Mutating a nanobody against a UspA-like universal stress protein

The nanobody covered a mostly polar surface of its target, a UspA-like universal stress protein. The patch comprised a loop of small residues, a neighbouring beta strand, and helices carrying arginines on one side and glutamates on the other. All structures and effects on binding here are computed estimates, not measurements.

Target sequence: MPTVLLAIDDDESHVERQIETIAGLPFSGEALTVTILHVFSENPSGASVNQLKTARLARDRLEEAGLETTFAERSGDPAAEVLEHAKDEAVELICVAGRKRSPTGKALFGSVTQDVILNAECPVLVAGDLETEFET

Starting nanobody: QVQLQESGGGLVQAGGSLRLSCAASGSTGTYAAFDWDRQAPGKQRELVATINSDGSTNYADSVKGRFTISRDNAKNTVYLQMNSLKPEDTAVYYCNALVRQGDHISKSYWGQGTQVTVSS

Predicted starting complex, target first:
């Protein structure tokens, strides 16, 4: 059964684009399982992935589209943990957040997305483009 | 296999109280956190209350001051005390357990839900 690793952050606009991208894949229905992964770089309260609004949004929307979902969480460096999880679970596809664009139109990837693209051993799906001001 | 069983739901008049229970069983893993969700007809699930690994709690604004989450680690049971109930609290209530299964991996498990109906 094909497994997609959906790597999410806490930005709803990022996750909305990821949801739209996955729901539009030709594997809709029972043939696709989506693991919704969040990597906590710091989690002093011990919060669970279930408490993250973006994780809950992804689960609800993807299940409405007929896809099977589960949650997973890891702690550590986001790119490294996403890549390690993808290997551990032998996923078919990693979905990461889209790229940021500068006011001049250059496409810039965040460091996590860039590292995943460069180092993944399976296909990487980058969900859409968003023109935003650079804040990092 | 982890099993979650909610109980304590029912019909209650506005202003009344109910106490929900959720008993977790079937795993030797660590129950790192518990949550309560609810879903009213035609609405998306809403996170109601959380109890984190460090014992701290968080509540949705709509229930703050009226609902209290607690856990009994000896019984692997989480509770939701619901006071001053309102008709808008009518929903199916689901519990969630986050079970630590490895150094970096935790998985979520859901119960089947219990109906709470608050009459005006």
């Amino acid at each position: 059964m094909p497994t997609v690793l959906l790597a999410i952050d806490d930005d709803e606009s990022h996750v909305e684009r990821q949801i739209e991208t996955i729901a539009g894949l030709p594997f809709s229905g029972e043939a696709l399982t989506v693991t919704i992964l969040h990597v906590f770089s710091e989690n002093p309260s011990g919060a669970s992935v279930n408490q993250l609004k973006t994780a809950r949004l992804a689960r609800d929307r993807l299940e409405e589209a007929g896809l099977e979902t589960t949650f997973a969480e890891r702690s550590g460096d986001p790119a490294a943990e996403v890549l390690e999880h993808a290997k551990d679970e032998a996923v078919e596809l990693i979905c990461v957040a889209g790229r940021k664009r500068s006011p001049t139109g250059k496409a810039l990837f965040g460091s996590v997305t860039q590292d995943v693209i460069l180092n993944a051993e399976c296909p990487v799906l980058v969900a859409g483009d968003l023109e935003t001001e650079f804040e990092t | 296999q982890v099993q979650l069983q909610e109980s304590g739901g029912g019909l209650v008049q506005a202003g009344g109280s109910l106490r929900l229970s959720c008993a977790a069983s079937g795993s030797t893993g660590t129950y790192a956190a518990f949550d309560w969700d609810r879903q009213a007809p035609g609405k998306q699930r809403e996170l109601v209350a959380t109890i984190n690994s460090d014992g701290s709690t968080n509540y949705a604004d709509s229930v703050k001051g009226r609902f209290t989450i607690s856990r009994d680690n000896a019984k692997n049971t989480v509770y939701l005390q619901m006071n001053s109930l309102k008709p808008e609290d009518t929903a199916v209530y689901y519990c969630n357990a986050l079970v630590r299964q490895g150094d970096h991996i935790s998985k979520s498990y859901w119960g089947q839900g219990t109906q709470v109906t608050v009459s005006s």

Numbering is sequential along each chain rather than by an antibody scheme. Target residues are always labelled as such, and the rest belong to the binder. Each mutant was built on, and compared with, the best design so far, called the template.

1. In the H104R mutant, the predicted interaction with the target was strengthened. The histidine, in CDR3, had rested against target E81. Arginine kept that contact and formed salt bridges with target E81 and E84. Its reach and dependable positive charge probably suited this acidic helix well enough to outweigh repulsion from nearby target R74. This mutant became the template.

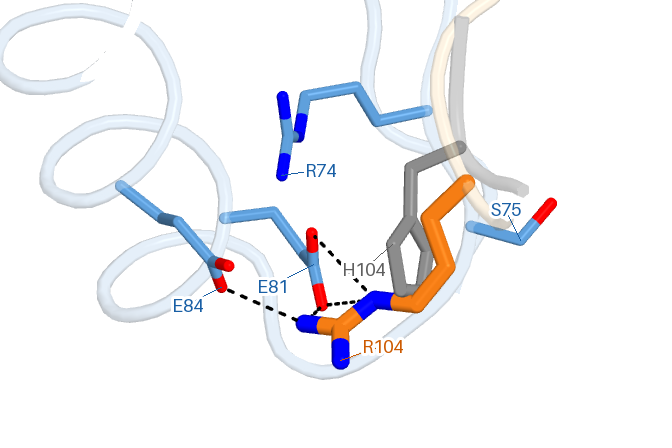
H104R beside target R74, S75, E81 and E84, with the old side chain gray, the new one orange and target residues blue. Only one of the repeated predictions is pictured each time, with dashes for its possible hydrogen bonds; the text counts only contacts that most of the models share.

2. Following L98R/R104N, both in CDR3, predicted affinity fell far below the template's. L98 had only grazed target S48, V49, N50 and E73, while R104 had paired with the glutamates. The mutant could not be placed reliably, so its contacts were unknown. Asparagine cannot form salt bridges, and arginine may have been too large at 98, but the two effects were not separable. The template stayed.

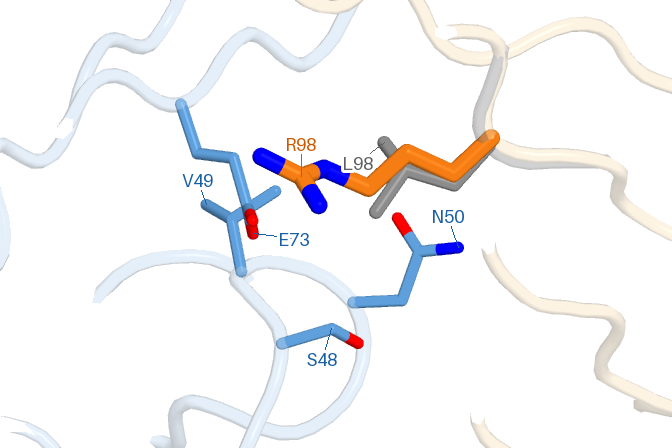
L98R shown with target S48, V49, N50 and E73.

3. The model said T50K/I105P greatly weakened the interface. T50 in CDR2 had lain against target Q51, and I105 in CDR3 against target R74 and H85. No trustworthy complex emerged, and both mutations were dropped. Lysine may have crowded a snug site, or proline, which restricts the backbone and lacks an amide hydrogen, may have distorted CDR3.

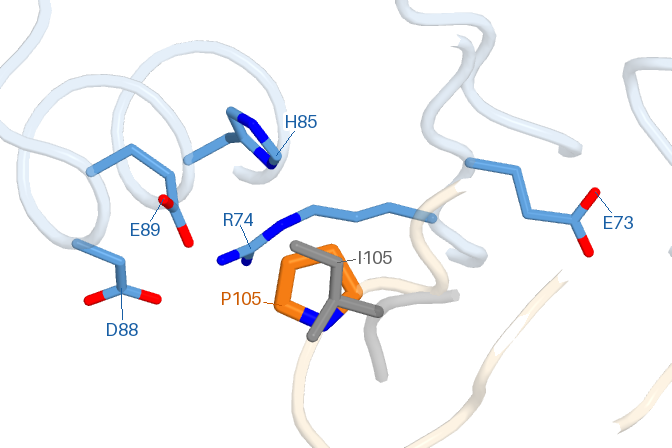
I105P shown with target E73, R74, H85, D88 and E89.

4. Per the model, N96F/S106T in CDR3 probably did not alter affinity. F96 replaced a hydrogen bond to target N50 with packing against target N50 and F71. T106 still touched target E73 but lacked the serine's backbone hydrogen bond to it. Elsewhere, D35 gained a hydrogen bond to target S48 and S108 lost its bond to target N50. Gains and losses may have cancelled, and the template was kept.

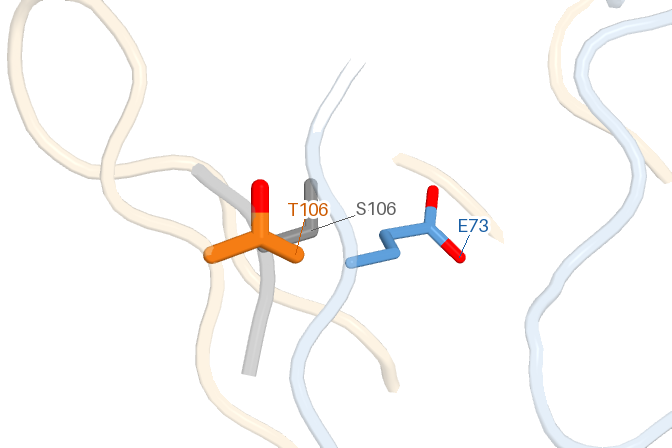
S106T beside target E73.

5. In the R104H/S108G mutant, the modelled interaction was much weakened. Histidine gave up the salt bridges and settled against target H85. S108, late in CDR3, had hydrogen bonded to target N50 and, through its backbone, to target T70 and F71, whereas glycine held no lasting contact. The reversion undid an earlier gain, and glycine plausibly loosened the pairing with the target strand. Neither was kept.

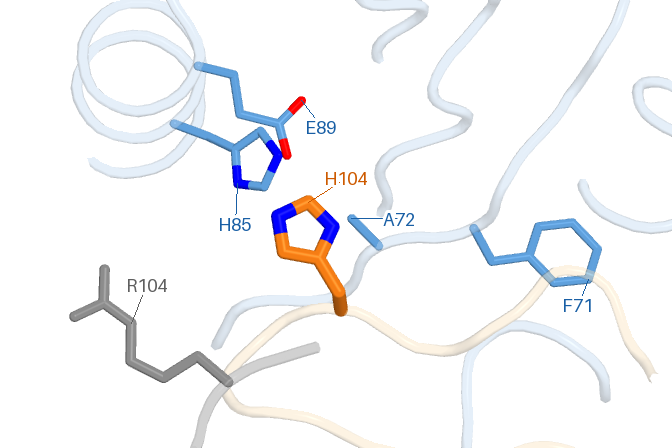
R104H shown with target F71, A72, H85 and E89.

6. Expected affinity decreased sharply after L98Y/S108L, so the template stood. Tyrosine added a ring where leucine had lightly brushed target S48 to N50, and leucine at 108 removed the hydroxyl that had bonded to target N50. With no dependable binding geometry to inspect, crowding at either position was only a plausible explanation.

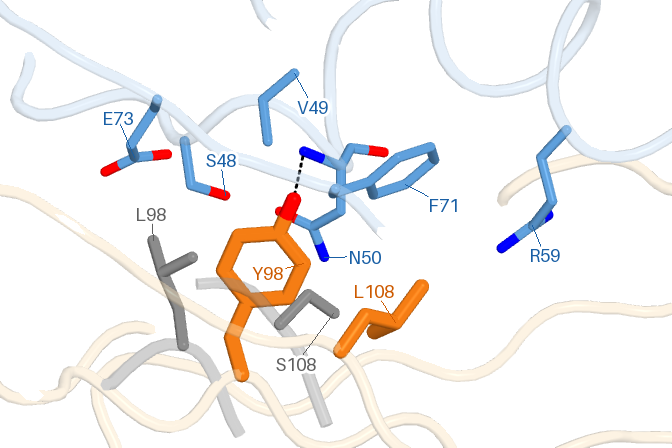
L98Y/S108L shown with target S48, V49, N50, R59, F71 and E73.

7. The model said S108Q weakened the interface. Glutamine merely skimmed target N50 and F71, without the serine's side-chain or backbone hydrogen bonds. The bond from N96 to target N50 also went, as did the salt bridge from framework D37 to target R59. Being polar was apparently not enough, and the longer side chain may have pushed CDR3 off the strand. S108 was retained.

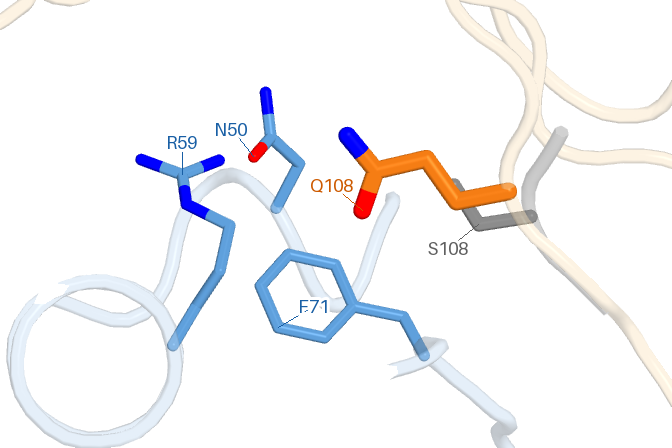
S108Q beside target N50, R59 and F71.

8. Per the model, D35R/L98E probably lowered affinity a great deal. D35 in CDR1 had hydrogen bonded to target N50, and L98 had sat near target E73. The mutant found no convincing position on the target and was discarded. Arginine reversed the charge and added bulk at 35, while glutamate may have been repelled by target E73, so either could have been responsible.

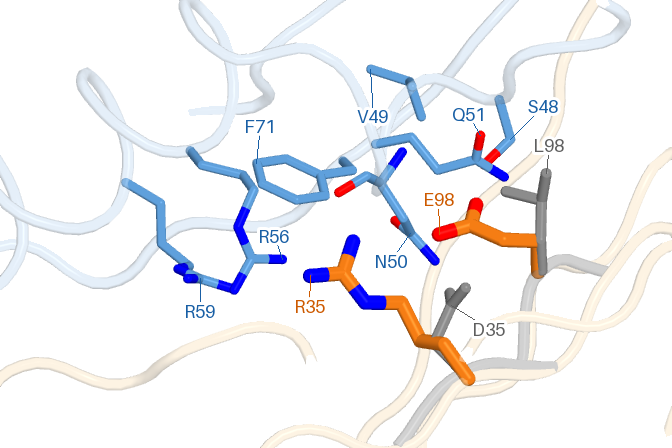
D35R/L98E shown with target S48, V49, N50, Q51, R56, R59 and F71.

9. In the N52H mutant, the predicted interaction was preserved. N52 in CDR2 had made only glancing contact with target G46 and Q51, and histidine formed a hydrogen bond to the latter. That brought no clear benefit, perhaps because such a bond largely replaces one to water. The template was unchanged.

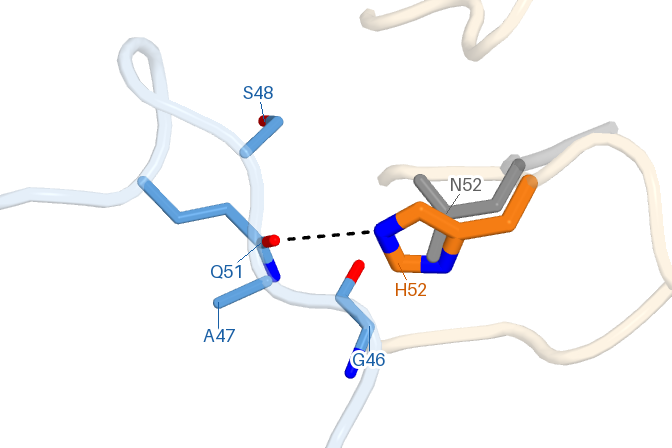
N52H beside target G46, A47, S48 and Q51.

10. With S108G alone, computed affinity decreased steeply relative to the template. Serine had held target N50, T70 and F71, but the glycine mutant had no well-defined binding mode. This mutation was therefore damaging even with R104 present, and it was rejected. Together with the glutamine and leucine mutants, it suggested that 108 needed a small side chain without glycine's backbone freedom.

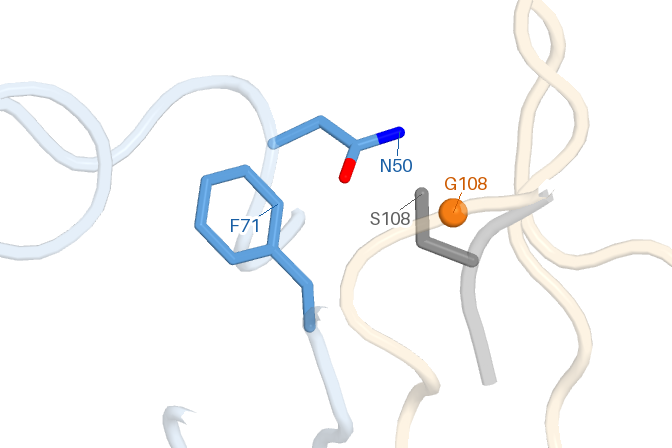
S108G shown with target N50 and F71.

11. The model said T50R/L98K severely weakened the interface. Long, positive side chains replaced the threonine against target Q51 and the leucine near target S48 and E73, and the resulting complex was too uncertain to interpret. The outcome echoed mutants 2 and 3, suggesting little room for such residues, although neither position had been changed alone. The template remained.

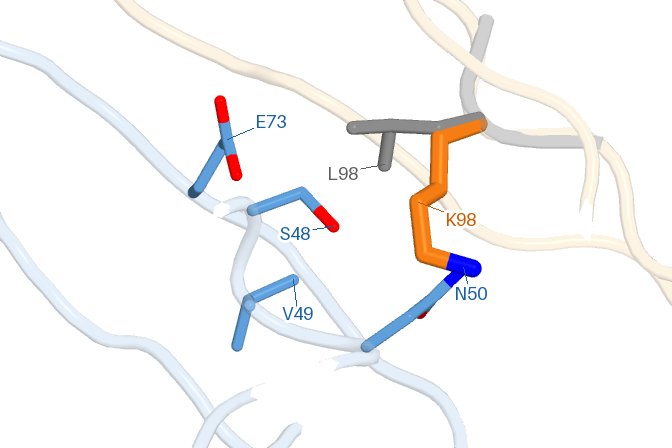
L98K shown with target S48, V49, N50 and E73.

12. Per the model, N52Q probably left affinity where it was. Like asparagine, the longer amide only brushed target G46 and Q51. With histidine also neutral, position 52 appeared tolerant of different polar side chains. N52 was kept.

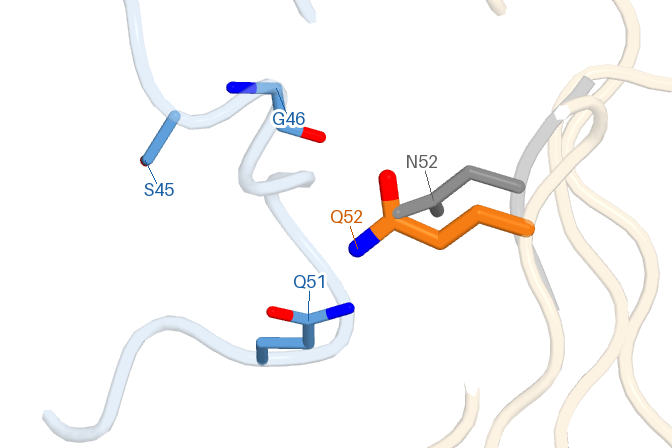
N52Q beside target S45, G46 and Q51.

13. In the S106A mutant, the computed interaction was preserved. Alanine kept both the packing and the backbone hydrogen bond with target E73. The serine hydroxyl thus seemed dispensable, and the neutral result with threonine in mutant 4 also fitted a site that accepted various small residues. The mutation was not carried forward.

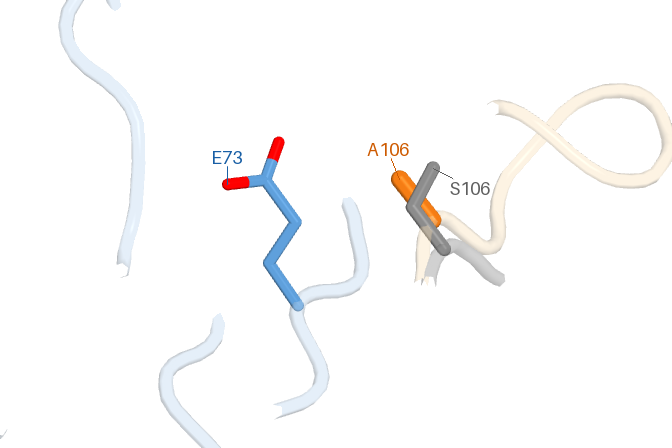
S106A beside target E73.

14. Following L98N/G102N in CDR3, predicted affinity increased over the template. Where leucine had made marginal contacts, N98 nestled against target S48 and hydrogen bonded to target E73. Position 102 had no persistent contact before or after. D35 gained hydrogen bonds to target S48 and Q51, while N96 and S108 lost theirs to target N50, and S108 its backbone bond to target F71. A compact amide in these polar surroundings was the likelier cause, though no mutant isolated it. Both mutations entered the template.

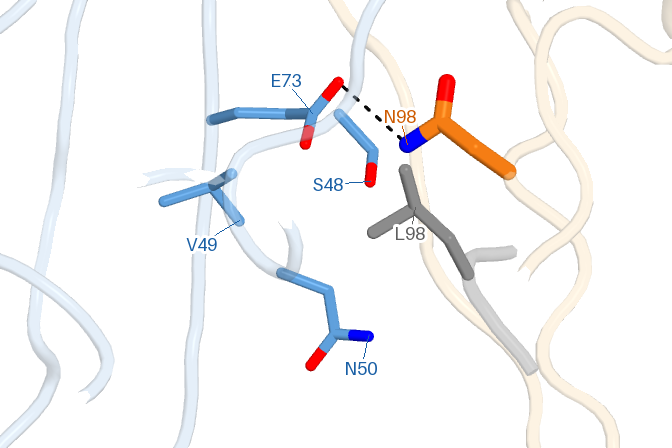
L98N beside target S48, V49, N50 and E73.

15. The model said A33Q/I105L strengthened the interface. A33 in CDR1 had scarcely reached the target loop. Glutamine lay along target G46, A47 and S48, hydrogen bonding to the loop backbone and to target E73. S53 in CDR2 also gained bonds to target G46, although D35 let go of target Q51. L105 leaned on target R74 as isoleucine had. The contacts pointed to Q33, since small loop residues leave their backbone accessible to an amide, but the credit belonged to the pair. This mutant became the template.

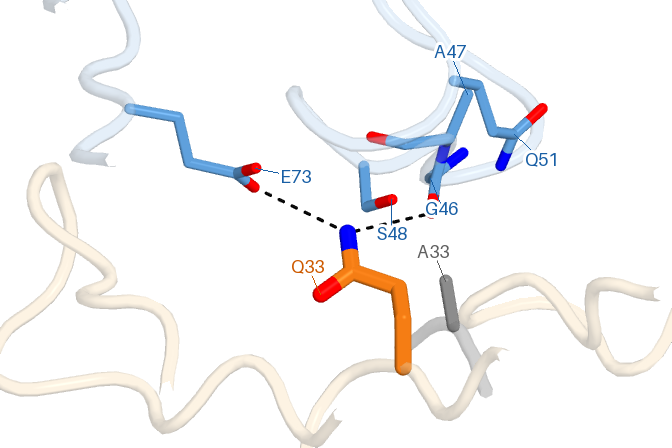
A33Q beside target G46, A47, S48, Q51 and E73.

16. Per the model, S53G/K107R probably lowered affinity. In CDR3, arginine kept the lysine's salt bridge with target E89. G53, however, lost the serine's hydrogen bonds to the backbone of target S45 and G46, and Q33 traded its bonds to the loop backbone for one to target S48. A more flexible CDR2 seemed the likelier cause, though K107R was not tested alone. Neither was adopted.

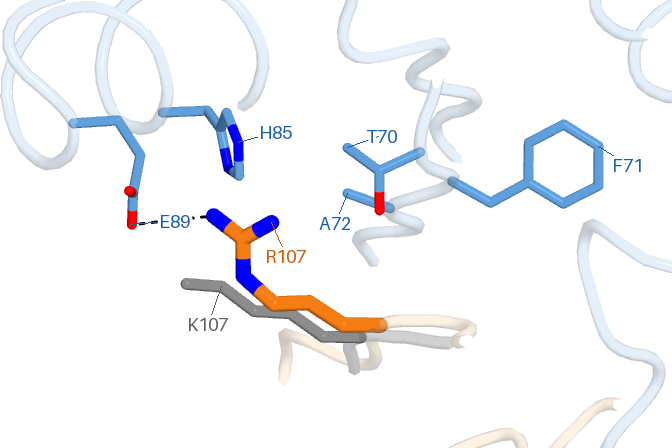
K107R shown with target T70, F71, A72, H85 and E89.

17. In the S53N/N58D mutant, the predicted interaction was greatly weakened. S53 had gripped the target loop and N58 had lightly touched target Q51, but neither new CDR2 residue kept a stable contact. Q33 also lost hydrogen bonds to target A47 and E73. Asparagine may have been too large where serine fitted, or the new negative charge may have been unwelcome. The template was retained.

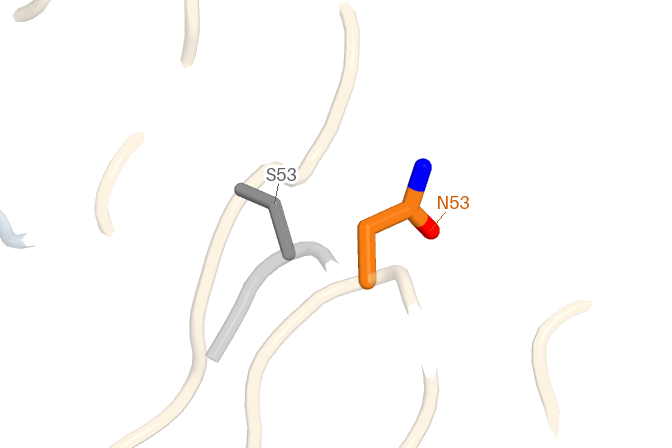
Close-up of S53N, with no target residue near enough to be drawn.

18. After L105A, expected affinity dropped far below the template's. Leucine had packed against target R74, whereas alanine hardly reached target E73 and R74. Q33 also lost its hold on target G46 and A47. A large aliphatic side chain lying along the arginine's hydrocarbon stem probably steadied the whole binder, a job that leucine and isoleucine could both do. L105 stayed.

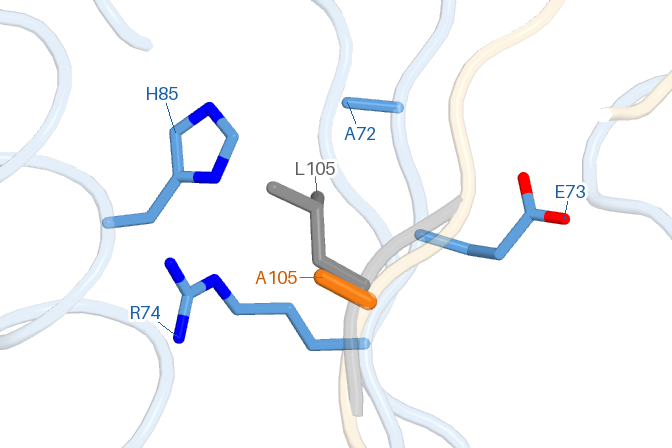
L105A shown with target A72, E73, R74 and H85.

The best design was mutant 15, which carried A33Q/L98N/G102N/H104R/I105L. It was predicted to bind far better than the starting nanobody, and its interface was modelled with confidence.

Final nanobody: QVQLQESGGGLVQAGGSLRLSCAASGSTGTYAQFDWDRQAPGKQRELVATINSDGSTNYADSVKGRFTISRDNAKNTVYLQMNSLKPEDTAVYYCNANVRQNDRLSKSYWGQGTQVTVSS

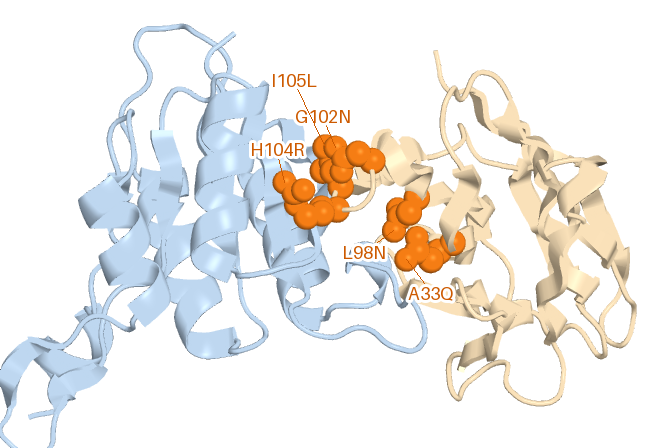
The whole final complex, with the target pale blue, the binder pale orange and side chains that differ from the start as orange spheres.

Against this target, the predictions favored a CDR3 running along the target strand, with the backbones of 104, 106 and 108 bonded to target S75, E73 and F71. Within that stretch they preferred arginine at 104 for target E81 and E84, a large aliphatic residue at 105 for target R74, and serine at 108. Either lysine or arginine at 107 reached target E89, and framework D37 balanced target R56 and R59.

Around target S45 to Q51 and E73, the favored designs used polar hydrogen bonders: Q33, D35, S53 and N98, with T50 packed alongside. The evidence for all of these came from double mutants. Position 52 tolerated other polar residues, and 106 other small ones. The clearest things to avoid were alanine at 105 and glycine or a longer side chain at 108. With less certainty about which mutation was to blame, the predictions also disfavored bulky or charged residues at 98, long positive ones at 35 and 50, proline at 105, and replacing S53.